Biochemist: The target is a zinc finger DksA/TraR C4-type domain-containing protein from Burkholderiales: MRSLLRHRLDDLERRLLDMSQTIDVLLRESAGDSASGWTARDSVPRSRTVETALSEVRTALARFEDGSYGLCGTCGAPIEPERLASRPQVLRCRFCEQQG

The starting antibody Fv, numbered sequentially along each chain, is: VH: QVQLQQSGAELVRPGTSVKVSCKASGYTFTKYPMQWIKQRPGQGLEWIGVILTDNGGTDYNANFKGKATLTADKSSSIVYMQLSSLTSDDSAVYFCARPLNRPSIIFVYWGQGTTLTVSS VL: DVVMTQTPLSLPVSLGDQASISCSSSQSLLYLGTMNFLHWYLQKPGQSPKLLIYKASNRFSGVPDRFSGSGSGTYFTLKISRVEAEDLGVYFCSQTLTLHVTFGGGTKLEIK

A model of the two together, with the target as the first chain:
């Protein structure tokens, strides 16, 4: 179980980095062509979403290194296993996510 | 250096309410949740609930819903537990407790306890 | 809630004896195949509980090496290799696999 979740996180990080680089290329191309800036505007919200997702994945990976993977970052309780099975990058239990 | 200082012993009558305090010092209050535990003589330890000190979110043992209410005052670094509609079953020592580190749910820092006696 | 069952209720010993305390849980405390969320506390008379062992087998800082924890899943044991007077008191196991923490009923370690 644990090694499978680690592998899924490594794959997710790789995919998010690829998406981030693709968005960076699109932003550079749109900066050079301001008349067609629609693509740059569409990429800005995706860039923020990708950066947030990448940060979450990297935090989860860092927790594998210090032995705390699976623990809620707010209350310290173990995160529900079904949530980790669905989204291995999740950092908080259901209770703490509901509180904000 | 972490310290949890609880309010003093209470002697109260049935049907009243009481508010117990737990003052935290030696750490960043909003970084750690606070939990409360009840100990009746001869009945061991019973978890009451938890408060998230950063936003006030709470969760309770079903046995204490409607009995206990947890609140936090960030400016004074105090957590309060109010117990309502007191009966003799509420006579116990009550502890506040904080986990060791973030993330963790391993209670290392405990208050000294507050003795509550409910008698007619 | 996870039910914790602790045995024995009372454990009379002579100083220097080996002591063994057992704790079982109504469901497995093994998380993600690697970590058991089972902890041991000692409460001396008139004091708050103090952590001895966390995650089944890890001694907390300052805890003498005569204390050891073992077990996995649903059955756990705390052992004291040579009981000293400072070890007397009530021992509790606790699970924190769930947010709703539960405790064993306690084991009183006392002199014969």
């Amino acid at each position: 179980m644990r090694s499978l979740l680690r592998h899924r996180l490594d794959d997710l990080e790789r995919r998010l980095l690829d998406m981030s680089q693709t968005i960076d290329v699109l932003l550079r191309e749109s900066a050079g062509d301001s008349a067609s800036g629609w693509t740059a505007r569409d990429s800005v919200p995706r860039s923020r979403t990708v950066e947030t997702a990448l940060s979450e994945v990297r935090t989860a990976l860092a927790r594998f290194e210090d032995g705390s993977y699976g623990l809620c970052g707010t209350c310290g309780a173990p995160i529900e296993p079904e949530r980790l099975a669905s989204r291995p990058q999740v950092l908080r239990c259901r209770f703490c996510e509901q509180q904000g | 250096q972490v310290q949890l200082q609880q309010s003093g012993a209470e002697l109260v009558r049935p049907g009243t309410s009481v508010k117990v305090s737990c003052k935290a010092s030696g750490y960043t209050f909003t970084k750690y949740p606070m939990q409360w535990i009840k100990q009746r003589p001869g009945q061991g330890l019973e978890w009451i609930g938890v408060i998230l000190t950063d936003n006030g979110g709470t969760d309770y043992n079903a046995n204490f819903k409607g009995k206990a209410t947890l609140t936090a005052d960030k400016s004074s670094s105090i957590v309060y537990m109010q117990l309502s509609s007191l009966t003799s079953d509420d006579s116990a020592v009550y502890f506040c407790a904080r986990p060791l580190n973030r993330p963790s749910i391993i209670f290392v820092y405990w208050g000294q306890g507050t003795t509550l006696t409910v008698s007619s | 809630d996870v039910v914790m069952t602790q045995t024995p209720l009372s454990l009379p010993v002579s100083l220097g004896d080996q002591a063994s305390i057992s704790c079982s849980s109504s469901q497995s405390l093994l998380y993600l195949g690697t970590m058991n969320f089972l902890h041991w506390y000692l409460q001396k008379p008139g004091q708050s509980p103090k952590l001895l062992i966390y995650k089944a087998s890890n001694r907390f800082s300052g805890v003498p090496d005569r204390f050891s924890g073992s077990g996995s899943g649903t059955y756990f044991t705390l052992k004291i290799s040579r009981v000293e007077a400072e070890d007397l008191g009530v021992y509790f196991c606790s699970q924190t696999l769930t947010l709703h923490v539960t405790f064993g009923g306690g084991t009183k370690l006392e002199i014969k």

Structural biologist: All structures and outcomes here are computed predictions, with no experimental backing.

Biochemist: Heavy Arg102 hydrogen-bonds to the backbone of target Gly73, and light Leu32 rests against target Tyr69 and Leu84. Which way does affinity move with heavy R102V + light L32G?

Structural biologist: Sharply downward, in the prediction. No reliable pose emerges, and either substitution could be responsible. The starting design remains the incumbent.

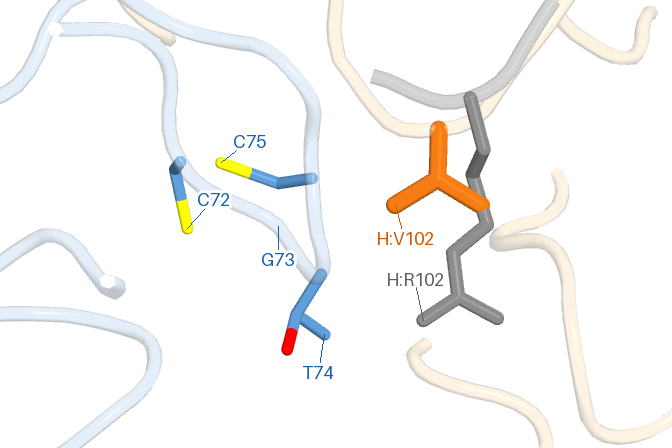
Heavy R102V near target Cys72 to Cys75, with the old side chain gray, the new orange and the target blue. Each close-up shows one of several predicted models, with close polar atoms joined by dashes; the text counts only contacts that most of the models share.

Biochemist: Heavy Pro99, in CDR-H3, has no steady target contact. Predict the consequence of P99Q.

Structural biologist: Stronger engagement is expected, so this mutant becomes the incumbent. The glutamine only grazes target Cys75, and light Leu97 loses target Pro78, so the contacts don't explain the gain.

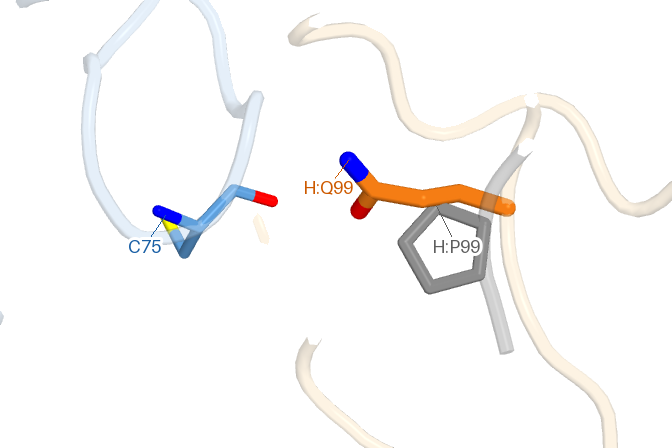
Heavy P99Q beside target Cys75.

Biochemist: Heavy Pro33 touches target Cys75. Light Tyr31 hydrogen-bonds to the target backbone at Gly70 and Ile79 and lies against Gly70, Pro78 and Pro81. Could heavy P33H + light Y31L boost binding?

Structural biologist: No, it is predicted to weaken binding greatly, leaving no credible pose. Leucine cannot make tyrosine's side-chain hydrogen bonds, though the histidine may also hurt.

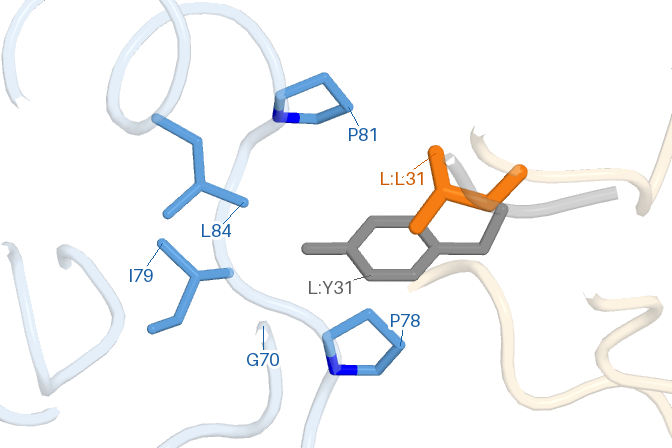
Light Y31L laid onto the earlier pose, near target Gly70, Pro78 and Ile79.

Biochemist: Light Phe37 contacts target Leu71 and Pro78; light Leu99 contacts target Cys75, Ala77 and Phe95. If I introduce light F37Y + L99E, does binding go down?

Structural biologist: Yes, predicted binding drops steeply, and the pose is uncertain. Placing a charge against a nonpolar patch is a plausible cause, but the substitutions aren't separated.

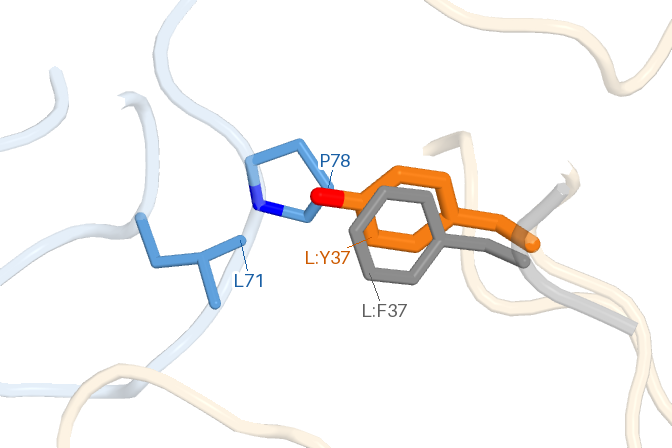
Light F37Y laid onto the earlier pose, beside target Leu71 and Pro78.

Biochemist: Heavy Asp59 leans on target Phe95, and light Thr96 brushes target Pro78. Is binding impaired by heavy D59H + light T96Y?

Structural biologist: Yes, impaired in the model. Both new residues keep the old contacts, leaving the cause unclear.

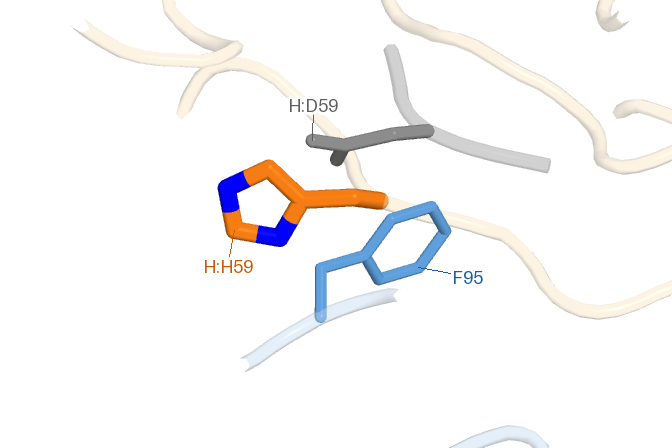
Heavy D59H beside target Phe95.

Biochemist: Light Thr98 has no consistent partner on the target. Does T98Q favour or disfavour binding?

Structural biologist: It is predicted to do neither, so the incumbent stays. Glutamine finds no partner either, which may explain the tolerance, although light Leu99 loses target Cys75.

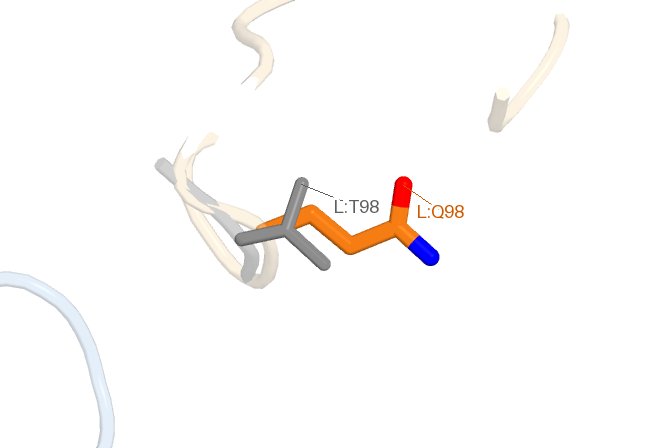
Light T98Q, with no target residue close enough to draw.

Biochemist: Heavy Asp59 meets target Phe95, while light Tyr31 holds the target backbone at Gly70 and Ile79. Where does affinity go with heavy D59L + light Y31L?

Structural biologist: Far downward, as computed, with no dependable pose. Both mutants carrying light Y31L fare badly, which casts suspicion on it without isolating it.

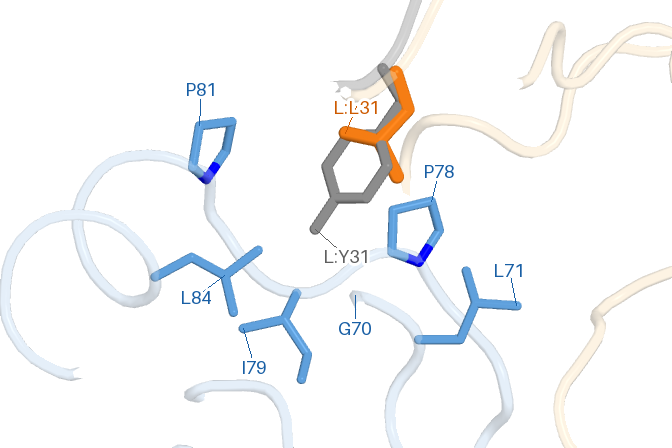
Light Y31L near target Gly70, Pro78 and Ile79.

Biochemist: Heavy Gly57, in CDR-H2, skims target Phe95 and Gln99. What do you predict for G57F?

Structural biologist: Much weaker engagement is predicted. The ring reaches target Gln99, but light Leu99 loses target Cys75 and Ala77. Bulk here may push the antibody out of position.

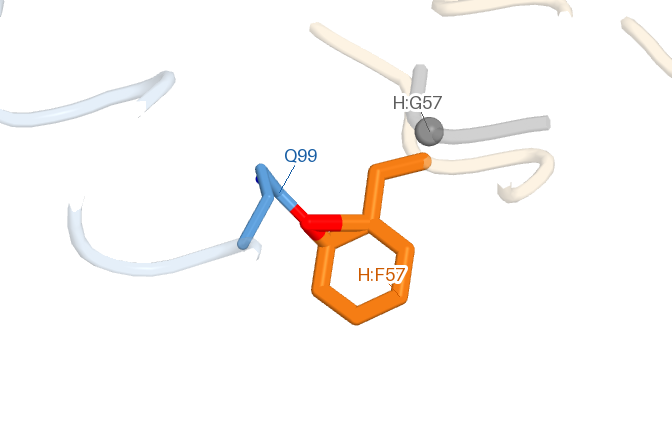
Heavy G57F beside target Gln99.

Biochemist: Heavy Pro103 lightly touches target Leu71, Cys72 and Gly76, and light Thr34 sits against target Arg2. Could heavy P103R + light T34D boost binding?

Structural biologist: Yes, predicted binding improves, and both are carried forward. Heavy Arg103 forms a salt bridge with target Asp66, hydrogen-bonds to target Ser68 and lies against target Arg63 despite their like charges. Light Asp34 forms a salt bridge with target Arg2. Heavy Gln99 and Arg102 also gain hydrogen bonds to the target backbone at Cys75 and Gly76, respectively. Charge pairing may help, but neither substitution can claim the credit alone.

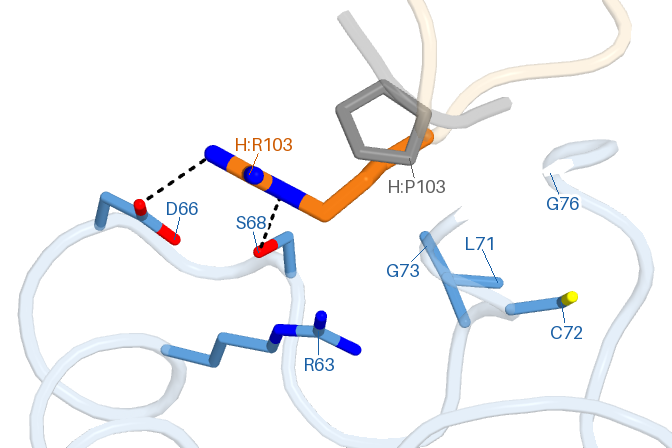
Heavy P103R near target Arg63, Asp66 and Ser68.

Biochemist: Heavy Arg103 now has those polar contacts, and heavy Asp59 still meets target Phe95. If I introduce heavy D59G + R103S, does binding fall?

Structural biologist: No, modelled binding holds steady, and the incumbent stays. Both smaller residues make only faint contact, while heavy Val50 picks up target Phe95 and light Leu97 regains target Pro78. These gains may offset the lost salt bridge, or it may matter little.

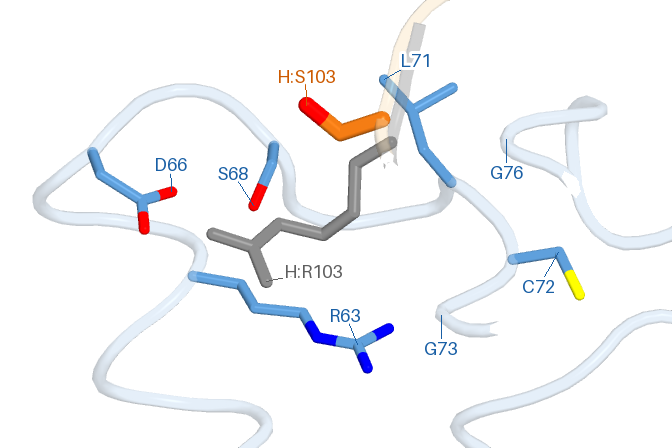
Heavy R103S near target Asp66, Ser68 and Leu71.

Biochemist: Heavy Arg102 hydrogen-bonds to target Gly76, backbone to backbone. Does R102K impair binding?

Structural biologist: No, it's predicted to be preserved, though lysine isn't adopted. The bond survives, presumably because it needs no particular side chain.

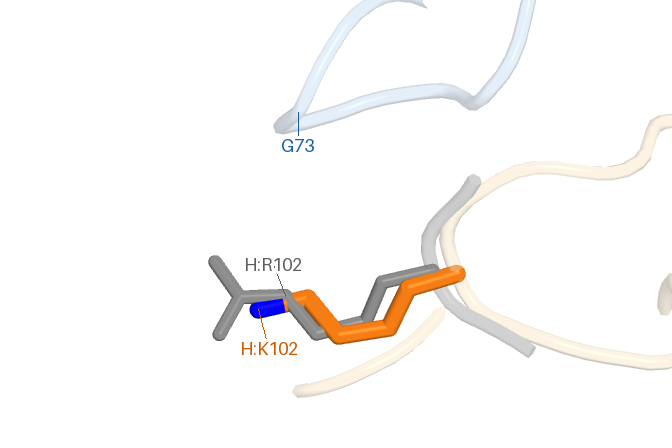
Heavy R102K beside target Gly73.

Biochemist: Light Phe37 covers target Leu71 and Pro78. Comment on whether F37E favours or disfavours binding.

Structural biologist: It strongly disfavours predicted binding, and no trustworthy pose remains. Those hydrocarbon side chains probably offer a carboxylate nothing in return for shedding its water.

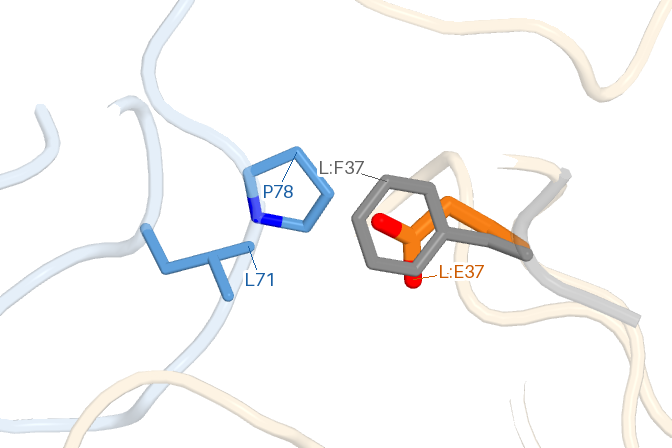
Light F37E laid onto the earlier pose, beside target Leu71 and Pro78.

Biochemist: Light Tyr31 bonds to target Gly70 and Ile79 and rests on target Pro78 and Pro81. Which way does affinity move with Y31V alone?

Structural biologist: Downward, by prediction. Valine keeps only target Pro78, and neighbouring light Leu32 loses target Met1 and Leu5. Tyrosine's reach and hydroxyl apparently suit this loop's exposed backbone.

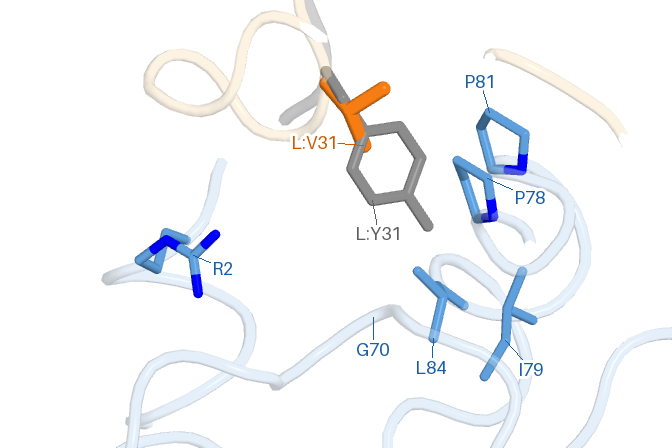
Light Y31V near target Gly70, Pro78, Ile79 and Pro81.

Biochemist: Heavy Gly57 grazes target Phe95 and Gln99, and heavy Asp59 contacts that same phenylalanine. Predict the consequence of heavy G57I + D59Y.

Structural biologist: Engagement is expected to weaken. Isoleucine meets target Gln99, and tyrosine touches target Phe95 and Cys96 and hydrogen-bonds to their backbone. But heavy Leu52 loses all three residues, so the newcomers may displace more valuable packing.

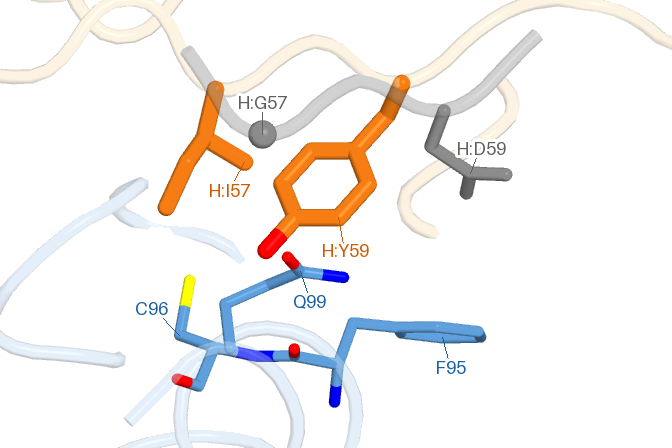
Heavy G57I + D59Y near target Phe95, Cys96 and Gln99.

Biochemist: Heavy Arg102 has its backbone bond to target Gly76, and light Phe37 lies on target Leu71 and Pro78. Could heavy R102P + light F37M boost binding?

Structural biologist: Yes, computed binding rises, giving a new incumbent. Proline keeps the backbone bond and methionine keeps target Pro78, while light Met35 takes up target Leu71 and heavy Arg103 gains target Gly73. Proline may stiffen CDR-H3 and methionine may ease nonpolar repacking, but their shares are unknown.

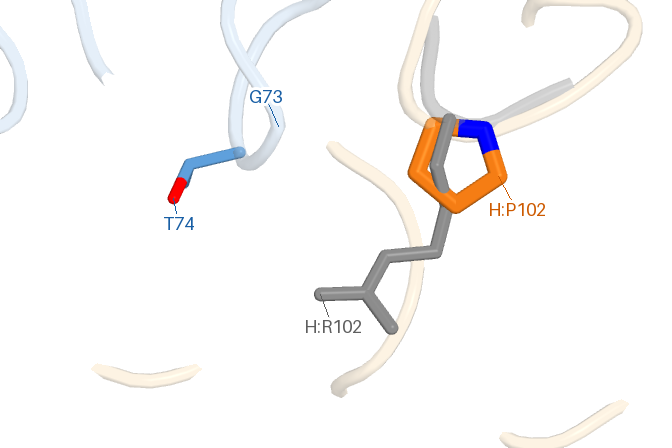
Heavy R102P beside target Gly73 and Thr74.

Biochemist: Heavy Arg103 engages target Arg63, Asp66, Ser68 and Gly73; light Thr96 brushes target Pro78. With heavy R103N + light T96I, does binding go down?

Structural biologist: No, it is expected to hold steady, and the incumbent stays. Asparagine keeps just the hydrogen bond to target Ser68, and isoleucine only skims target Pro78. The salt bridge to target Asp66 again looks dispensable.

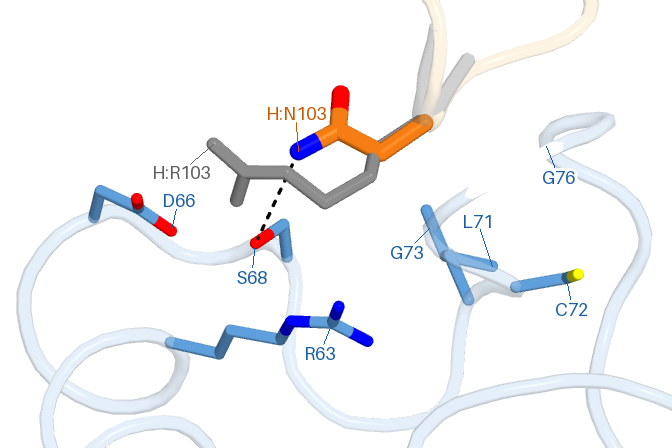
Heavy R103N near target Arg63, Asp66 and Ser68.

Biochemist: Which design comes out best overall?

Structural biologist: The one with heavy P99Q + R102P + P103R and light T34D + F37M. Its interface is modelled with confidence, and its predicted binding is far better than the starting design's: VH: QVQLQQSGAELVRPGTSVKVSCKASGYTFTKYPMQWIKQRPGQGLEWIGVILTDNGGTDYNANFKGKATLTADKSSSIVYMQLSSLTSDDSAVYFCARQLNPRSIIFVYWGQGTTLTVSS VL: DVVMTQTPLSLPVSLGDQASISCSSSQSLLYLGDMNMLHWYLQKPGQSPKLLIYKASNRFSGVPDRFSGSGSGTYFTLKISRVEAEDLGVYFCSQTLTLHVTFGGGTKLEIK

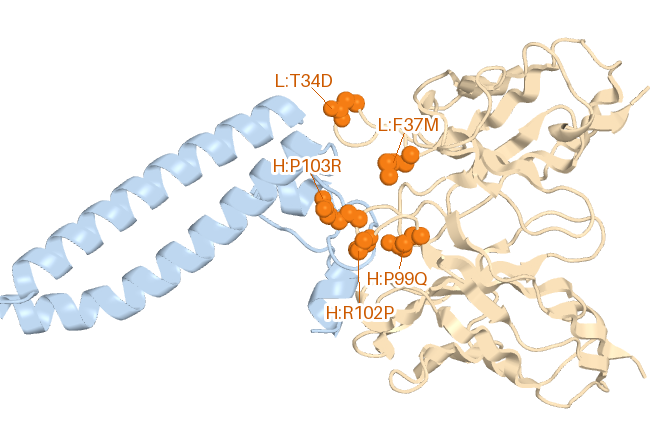
The final complex, with the target pale blue, the antibody pale orange and the substituted side chains as orange spheres.

Biochemist: What does this target want from a binder?

Structural biologist: The predictions favour hydrogen bonds to its loop backbone from Gly70 to Ile79, surrounded by nonpolar packing. Light Tyr31 and heavy Gln99 supply such bonds, as does the backbone of heavy residue 102. Hydrophobic side chains suit light 37, on target Pro78, and apparently light 99 and heavy 52, around target Phe95. Light Asp34 complements target Arg2, though its benefit is never isolated, and heavy 103 accepts several polar residues.

Avoid a negative charge at light 37, aliphatic replacements for light Tyr31, and bulk at heavy Gly57, where new contacts come with the loss of existing packing.